Variants of a minibinder against a 4Fe-4S ferredoxin-type protein

The target was a 4Fe-4S ferredoxin-type domain-containing protein, or possibly one domain of it, with this sequence: MTKIKHFRDKCIGCAYCVEIAPEFWKMNMEDGRCDLVGSARNRSWFELEIFQDEVERNRKVAAICPGKCIRIETK

Its site was made mostly of loops: Cys11 to Ala15, Met29 to Asp31, and Pro66 with Gly67. Helices added Asp9, Lys10, Tyr16, Glu19 and Ile64, and strands added Met27, Gly32 and Arg33.

The starting design was a minibinder of 81 residues: SQKLKELIMKKSKIIIKIVKILIQNPGASKDSELGSELESLFSQAKIVTEEILKEAPKSKRKKFKKKFELLDKILEELKND

Folding the sequences together gives this model.
């Protein structure tokens, strides 16, 4: 089981995540931060379970995120 | 407002250009051509930030300022690494 975790309050809104993985990430025009589409809120984190074939491109998103606000967790 | 949404998109396009240059070119700020491009992009981003703050409802301006201060800190750290 693999999960994306997004600490939205640290997102700076560069939209690089949207460029790399537009099916998972969209820009929220109300505050200029990115949303993780389909995620569920857990306190300050937004979480989404993903399939194994979706992991690598979201690891790339997490690695390039300047705010270091995206984590990929595997159990 | 539509104008605020356009400004937010405009700023994100400038910021992604800055981030791409800095990630792909360590020491870019010391290169004469890339350093000049970075200075132009930082200047454009500051102009757009001021426009966003003018267009934003008063109730949201403090939140935008806090986000932009975080953004500026992150970009300066990235530029200096």
């Amino acid at each position: 089981m693999t999960k994306i975790k997004h600490f939205r309050d640290k997102c700076i809104g560069c939209a690089y995540c949207v460029e790399i993985a537009p099916e998972f990430w969209k820009m929220n025009m109300e505050d200029g931060r990115c949303d993780l589409v389909g995620s569920a809120r857990n306190r300050s984190w937004f979480e989404l379970e993903i399939f194994q074939d979706e992991v690598e491109r979201n690891r790339k998103v997490a690695a390039i995120c300047p705010g270091k606000c995206i984590r990929i967790e595997t159990k | 407002s539509q104008k605020l949404k356009e400004l937010i998109m405009k700023k994100s396009k400038i910021i992604i250009k800055i981030v791409k240059i800095l990630i792909q070119n360590p020491g870019a700020s010391k290169d004469s051509e890339l350093g000049s491009e970075l200075e132009s992009l930082f200047s454009q981003a500051k102009i757009v930030t001021e426009e966003i703050l003018k267009e934003a409802p008063k109730s949201k301006r403090k939140k935008f300022k806090k986000k932009f201060e975080l953004l500026d800190k992150i970009l300066e750290e990235l530029k200096n690494d």

It met the target with its first and third helices. Each mutant was made from the best design so far, called the baseline, and compared with it. All structures were predicted by computer, and every outcome reflects an assessment of the modelled interface rather than a measurement.

The first mutant combined S12N and I15L in helix 1, and it ranked lower than the baseline. Binder Ser12 had lightly brushed target Gly13, Cys14, Ala15 and Met27, while binder Ile15 had rested on target Cys14. The mutant could not be placed reliably on the target, and this pairing did not separate the effects of its edits.

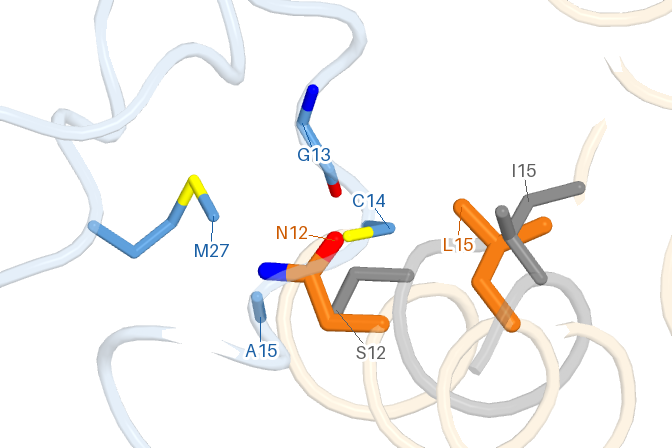
S12N and I15L, with old side chains in gray, new ones in orange, and target Gly13, Cys14, Ala15 and Met27 in blue. In every panel, a dashed line is a polar contact in that particular model; the discussion ignores those that don't recur across predictions.

K46E with T49A left the ranking about where it was. Both positions lay in helix 2 and had no consistent contact with the target before or after, which probably explains why even a charge reversal made little difference. Neither edit was kept.

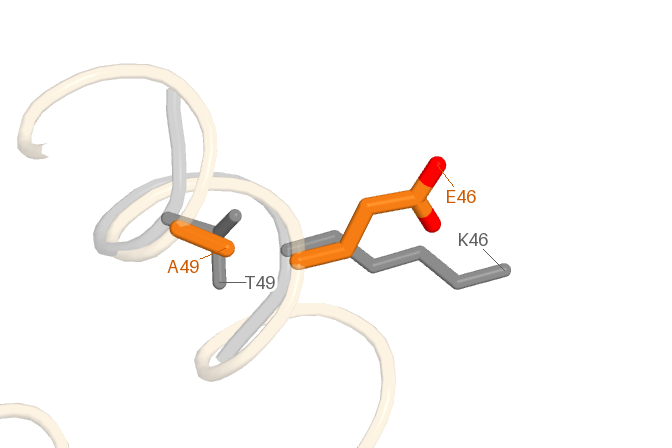
K46E and T49A, with no target residue near enough to be drawn.

I16V made the design less likely to bind, by the model. In helix 1, binder Ile16 had lain against target Tyr16 and Glu19. Valine keeps the branching of isoleucine but is one carbon shorter, so it may have fallen short of that surface, although the mutant's placement was too uncertain to confirm this.

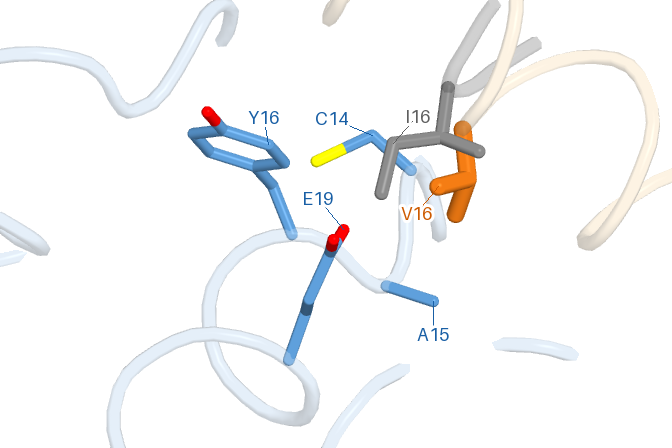
I16V beside target Cys14, Ala15, Tyr16 and Glu19.

I15E was predicted to destabilize the complex. It replaced the hydrophobic side chain that had covered target Cys14 with a carboxylate, and no dependable bound arrangement emerged. A plausible reason is the cost of stripping water from a charged group without giving it a partner.

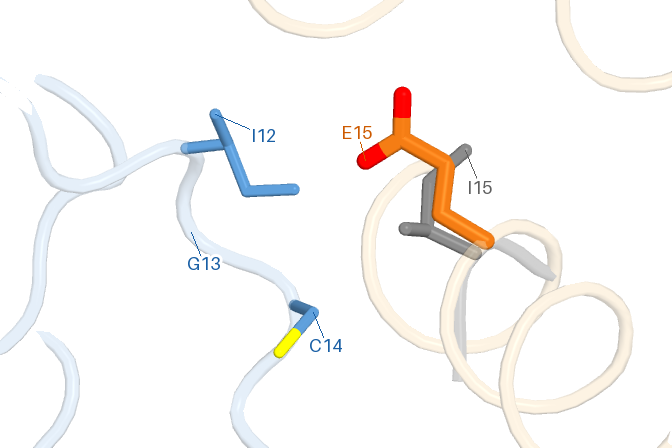
I15E laid onto the earlier design's pose, with target Ile12, Gly13 and Cys14.

The mutant carrying I16L and K67I scored about level with the baseline and was set aside. Binder Leu16 kept the contact with target Tyr16 but not with Glu19. In helix 3, binder Ile67 still leaned on target Arg33 but lacked the lysine's hydrogen bond to the backbone of target Ile12. Elsewhere, binder Lys11 gained hydrogen bonds to the backbone of target Ile12 and Gly32, while packing was lost between binder Val19 and target Pro66 and between binder Lys20 and target Tyr16. These gains and losses may have cancelled.

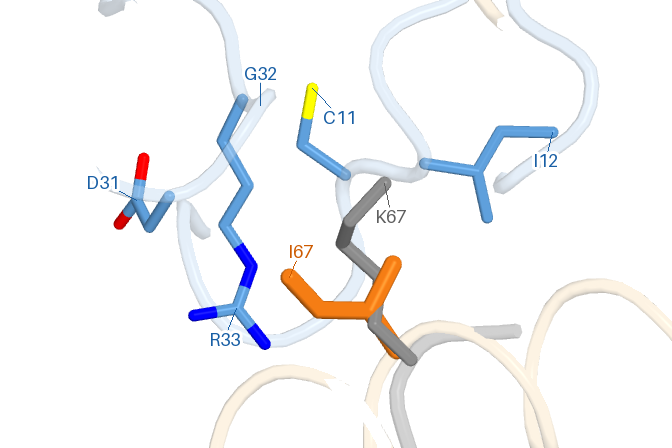
K67I among target Cys11, Ile12, Asp31, Gly32 and Arg33.

With F64N, the modelled interface deteriorated. The ring of binder Phe64, in helix 3, had sat against target Asp31. The smaller, polar asparagine probably could not cover that loop as well, though the prediction left its contacts unresolved.

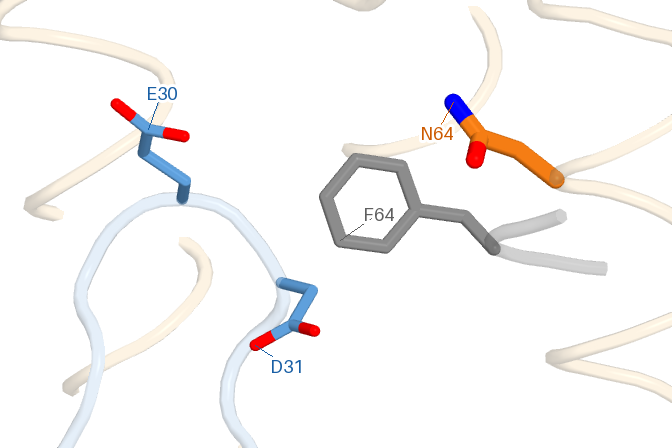
F64N next to target Glu30 and Asp31.

K20E and I23V together ranked far lower than the baseline. In helix 1, binder Lys20 had lain along target Tyr16 and formed a salt bridge with target Glu19, whereas binder Ile23 had only grazed target Tyr16 and Ile64. Turning a salt bridge into a pair of like charges is the likelier cause, but K20E was never tested alone and the mutant had no trustworthy placement.

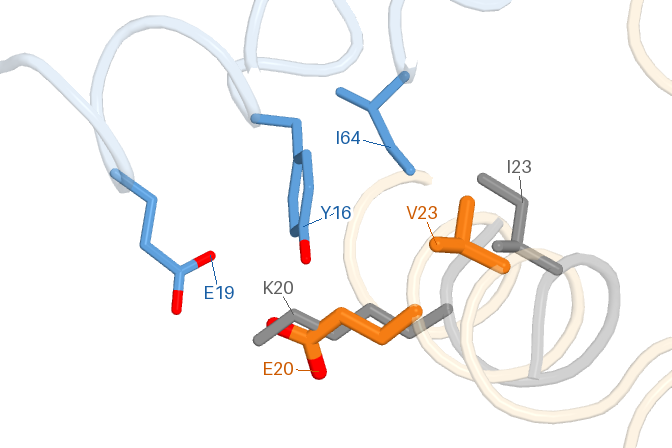
K20E and I23V with target Tyr16, Glu19 and Ile64.

I23T made no appreciable difference to the ranking and was not carried forward. The threonine still skimmed target Tyr16 and gave up the faint contact with target Ile64. This tolerance of a smaller, polar residue suggested that binder position 23 contributed little packing.

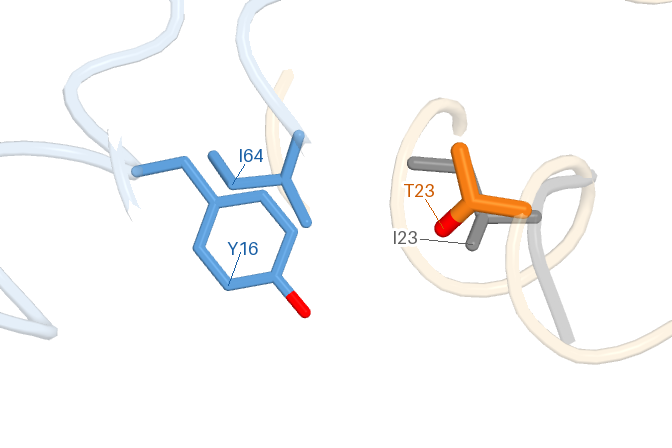
I23T near target Tyr16 and Ile64.

After K67Y, the design was about as likely to bind as before, by the model. The tyrosine preserved the hydrogen bond to the backbone of target Ile12 and the contact with target Arg33, and added packing against Ile12. Both it and binder Lys11 also bonded to the backbone of target Gly32. The added contacts did not explain the flat result, and the baseline kept its lysine.

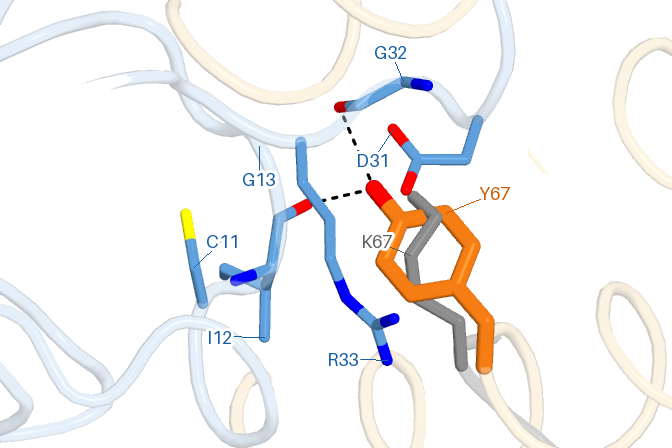
K67Y with target Cys11, Ile12, Gly13, Asp31, Gly32 and Arg33.

Pairing K5I with L70F gave a mutant that scored far below the baseline. Binder Lys5 in helix 1 had touched target Met29, and binder Leu70 in helix 3 had touched target Lys10. The complex could no longer be modelled with confidence. A rigid ring may have crowded the target near Lys10, or isoleucine may have fitted Met29 less well than a flexible lysine, but neither edit was isolated.

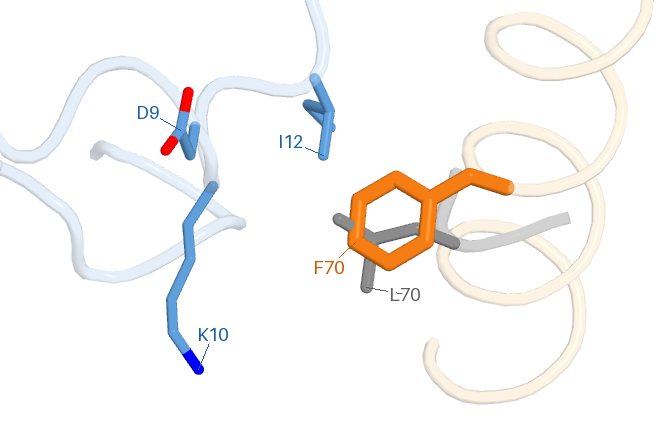
L70F beside target Asp9, Lys10 and Ile12.

S12N on its own was predicted to destabilize the complex greatly. The small binder Ser12 had sat close to target Gly13, Cys14, Ala15 and Met27, and with asparagine there the binder found no convincing position. Space against this loop was probably tight. The edit was thus enough to do harm without I15L.

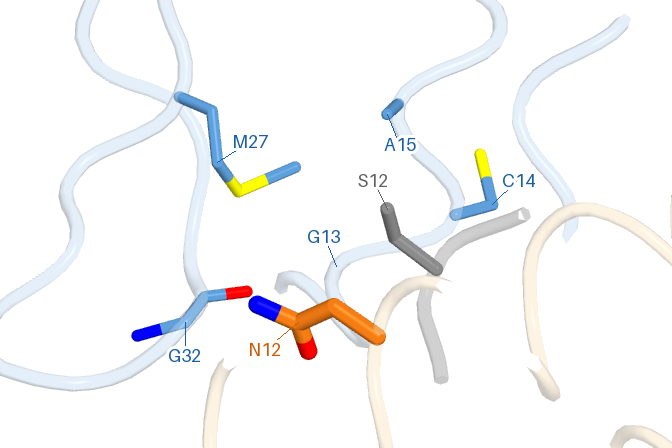
S12N facing target Gly13, Cys14, Ala15, Met27 and Gly32.

L71Q ranked higher and became the new baseline. In helix 3, binder Leu71 had simply rested against target Ile12. Glutamine retained that packing and added a hydrogen bond to the same residue's backbone, while binder Lys67 gained bonds to the backbone of target Asp31 and Gly32. Loops often leave backbone groups unpaired, and glutamine probably suited this one by offering an amide at the end of a chain long enough to pack.

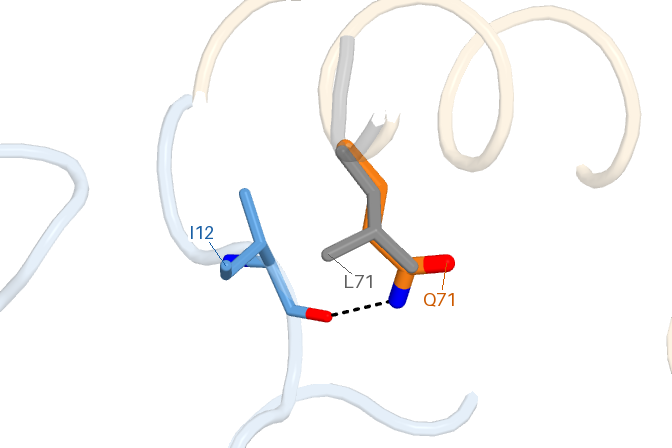
L71Q against target Ile12.

On that baseline, I16Y scored below its parent. The tyrosine reached target Cys14 as well as Tyr16 and Glu19, and binder Val19 also met Cys14. However, the salt bridge from binder Lys20 to target Glu19 disappeared, as did the packing of binder Ile8 on target Met29 and of binder Ile23 on target Ile64. Losses spread so widely along helix 1 suggested that the bulky ring had disturbed its seating.

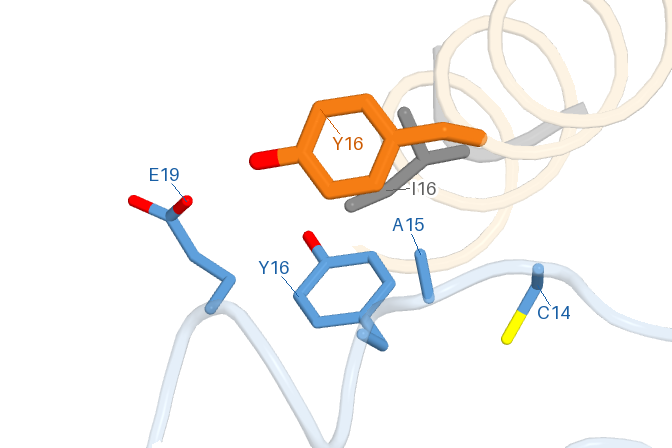
I16Y with target Cys14, Ala15, Tyr16 and Glu19.

S12N, now in the presence of Gln71, made binding less likely by the model. In this baseline, binder Ser12 formed a hydrogen bond to the backbone of target Gly13. Asparagine kept that bond and added contact with target Met27, so the contacts alone did not account for the decline. Crowding would be consistent with every mutant that carried this edit.

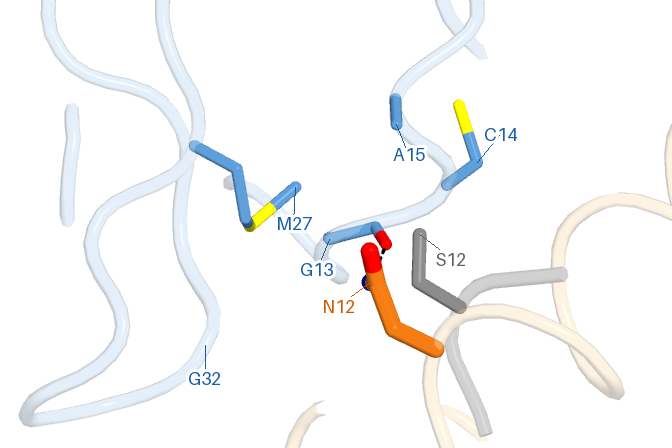
S12N among target Gly13, Cys14, Ala15, Met27 and Gly32.

I74M caused the modelled interface to deteriorate sharply. Binder Ile74, in helix 3, had nestled against target Ile12 and Pro66. Methionine is also hydrophobic but is longer and more flexible, so shape may have been the problem. No reliable bound structure was available to check this.

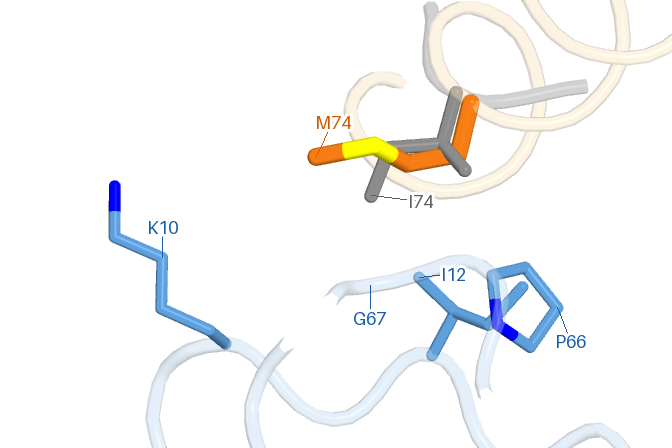
I74M near target Lys10, Ile12, Pro66 and Gly67.

The mutant with I15V and I74K ranked lower. Binder Val15 still met target Cys14, while binder Lys74 held on to target Ile12 but lost Pro66. That loss pointed to a poor fit for a long, charged side chain at position 74, although the smaller residue at 15 may have contributed.

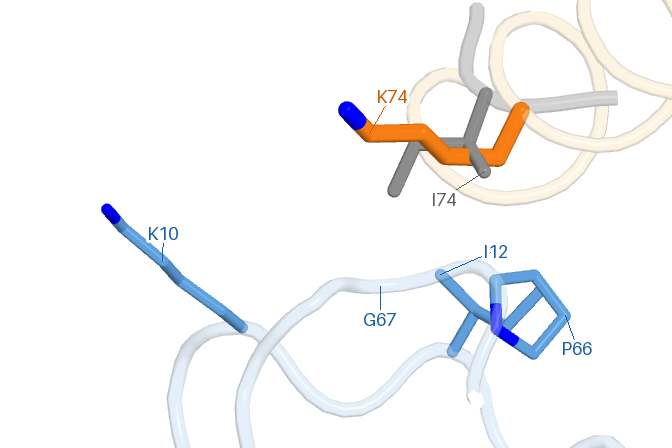
I74K beside target Lys10, Ile12, Pro66 and Gly67.

I23N scored on a par with the baseline and was not retained. The asparagine exchanged packing on target Ile64 for a hydrogen bond to its backbone. Binder Ile74 gained contact with target Gly67, and binder Lys5 lost a salt bridge to target Glu30, in what appeared to be an even trade.

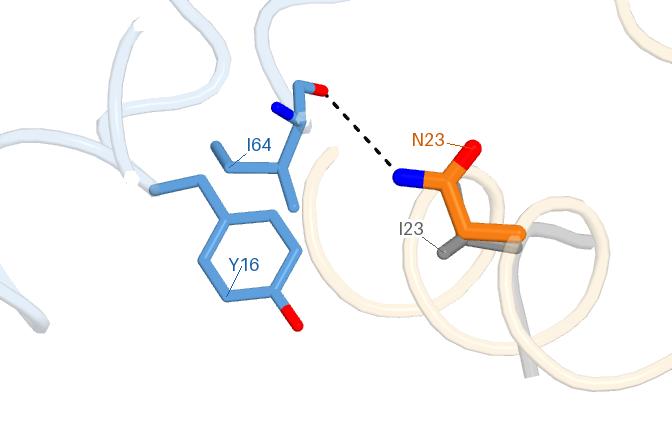
I23N with target Tyr16 and Ile64.

I74V and D81Q together were predicted to stabilize the complex, and both entered the baseline. Binder Val74 touched target Ile12 and Pro66 just as isoleucine had, and binder position 81, at the end of the chain, had no lasting target contact in either form. The compact valine may have fitted more comfortably, but the unchanged contacts did not explain the gain, and neither edit can be credited alone.

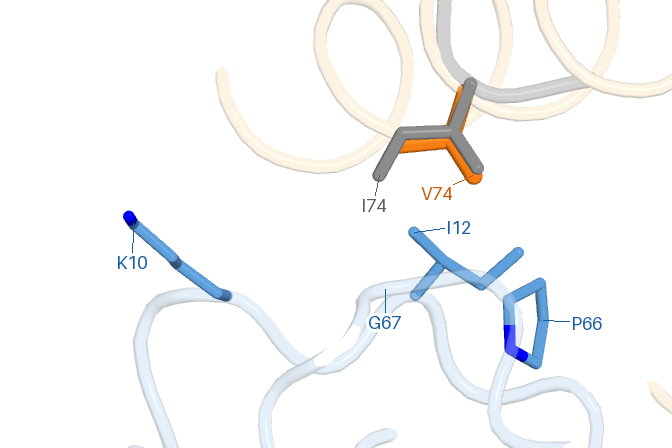
I74V facing target Lys10, Ile12, Pro66 and Gly67.

With I16L alone, the modelled interface improved, and the edit was kept. Binder Leu16 stayed against target Tyr16 and no longer touched Glu19. Leucine matches isoleucine in size but branches farther from the backbone, which may have suited a spot where both valine and tyrosine fared worse. Its earlier, neutral appearance had involved K67I and a different baseline, either of which could have masked a benefit.

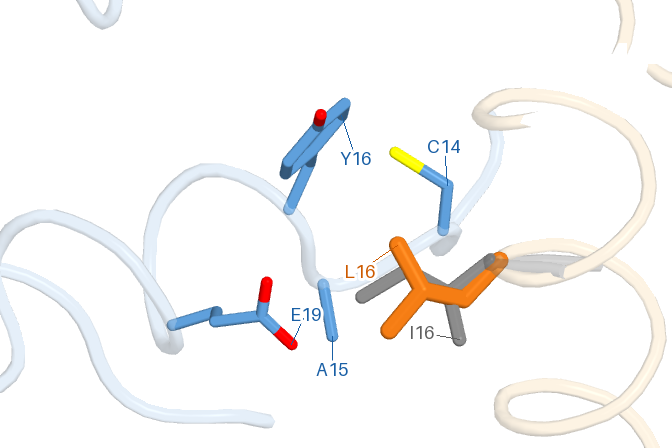
I16L beside target Cys14, Ala15, Tyr16 and Glu19.

The best design overall carried I16L, L71Q, I74V and D81Q. It ranked far higher than the start, and its interface was predicted with confidence. Its sequence was: SQKLKELIMKKSKIILKIVKILIQNPGASKDSELGSELESLFSQAKIVTEEILKEAPKSKRKKFKKKFELQDKVLEELKNQ

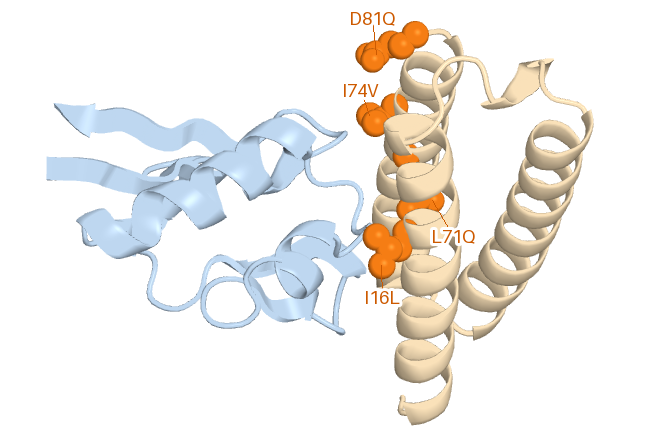
The whole final complex, with the target in pale blue, the binder in pale orange, and side chains that differ from the start as orange spheres.

Against this target, the predictions favored two helices that combined close packing with hydrogen bonds to the target's backbone. In helix 1, that meant a small serine at 12 bonded to target Gly13, a hydrophobic isoleucine at 15 on target Cys14, and a medium-sized leucine at 16 on target Tyr16. Binder Val19 spanned target Tyr16 and Pro66, and binder Lys20 supplied a positive charge for target Glu19. Binder Lys5, Ile8 and Met9 gathered around target Met29, although their separate contributions were not tested.

In helix 3, the predictions favored phenylalanine at 64 over target Asp31 and glutamine at 71, which both packed against and bonded to target Ile12. The best design flanked the glutamine with aliphatic side chains, leucine at 70 and a compact valine at 74. Binder Lys67 bonded to the target's backbone, but tyrosine did about as well there in the starting design. Binder positions 23, 46 and 49 also appeared tolerant.

The binder changes to avoid, by the model, were asparagine at 12 or 64, a negative charge at 15, valine or tyrosine at 16, and a long side chain at 74. Glutamate at 20, isoleucine at 5 and phenylalanine at 70 also warrant caution, though each was seen only alongside another edit.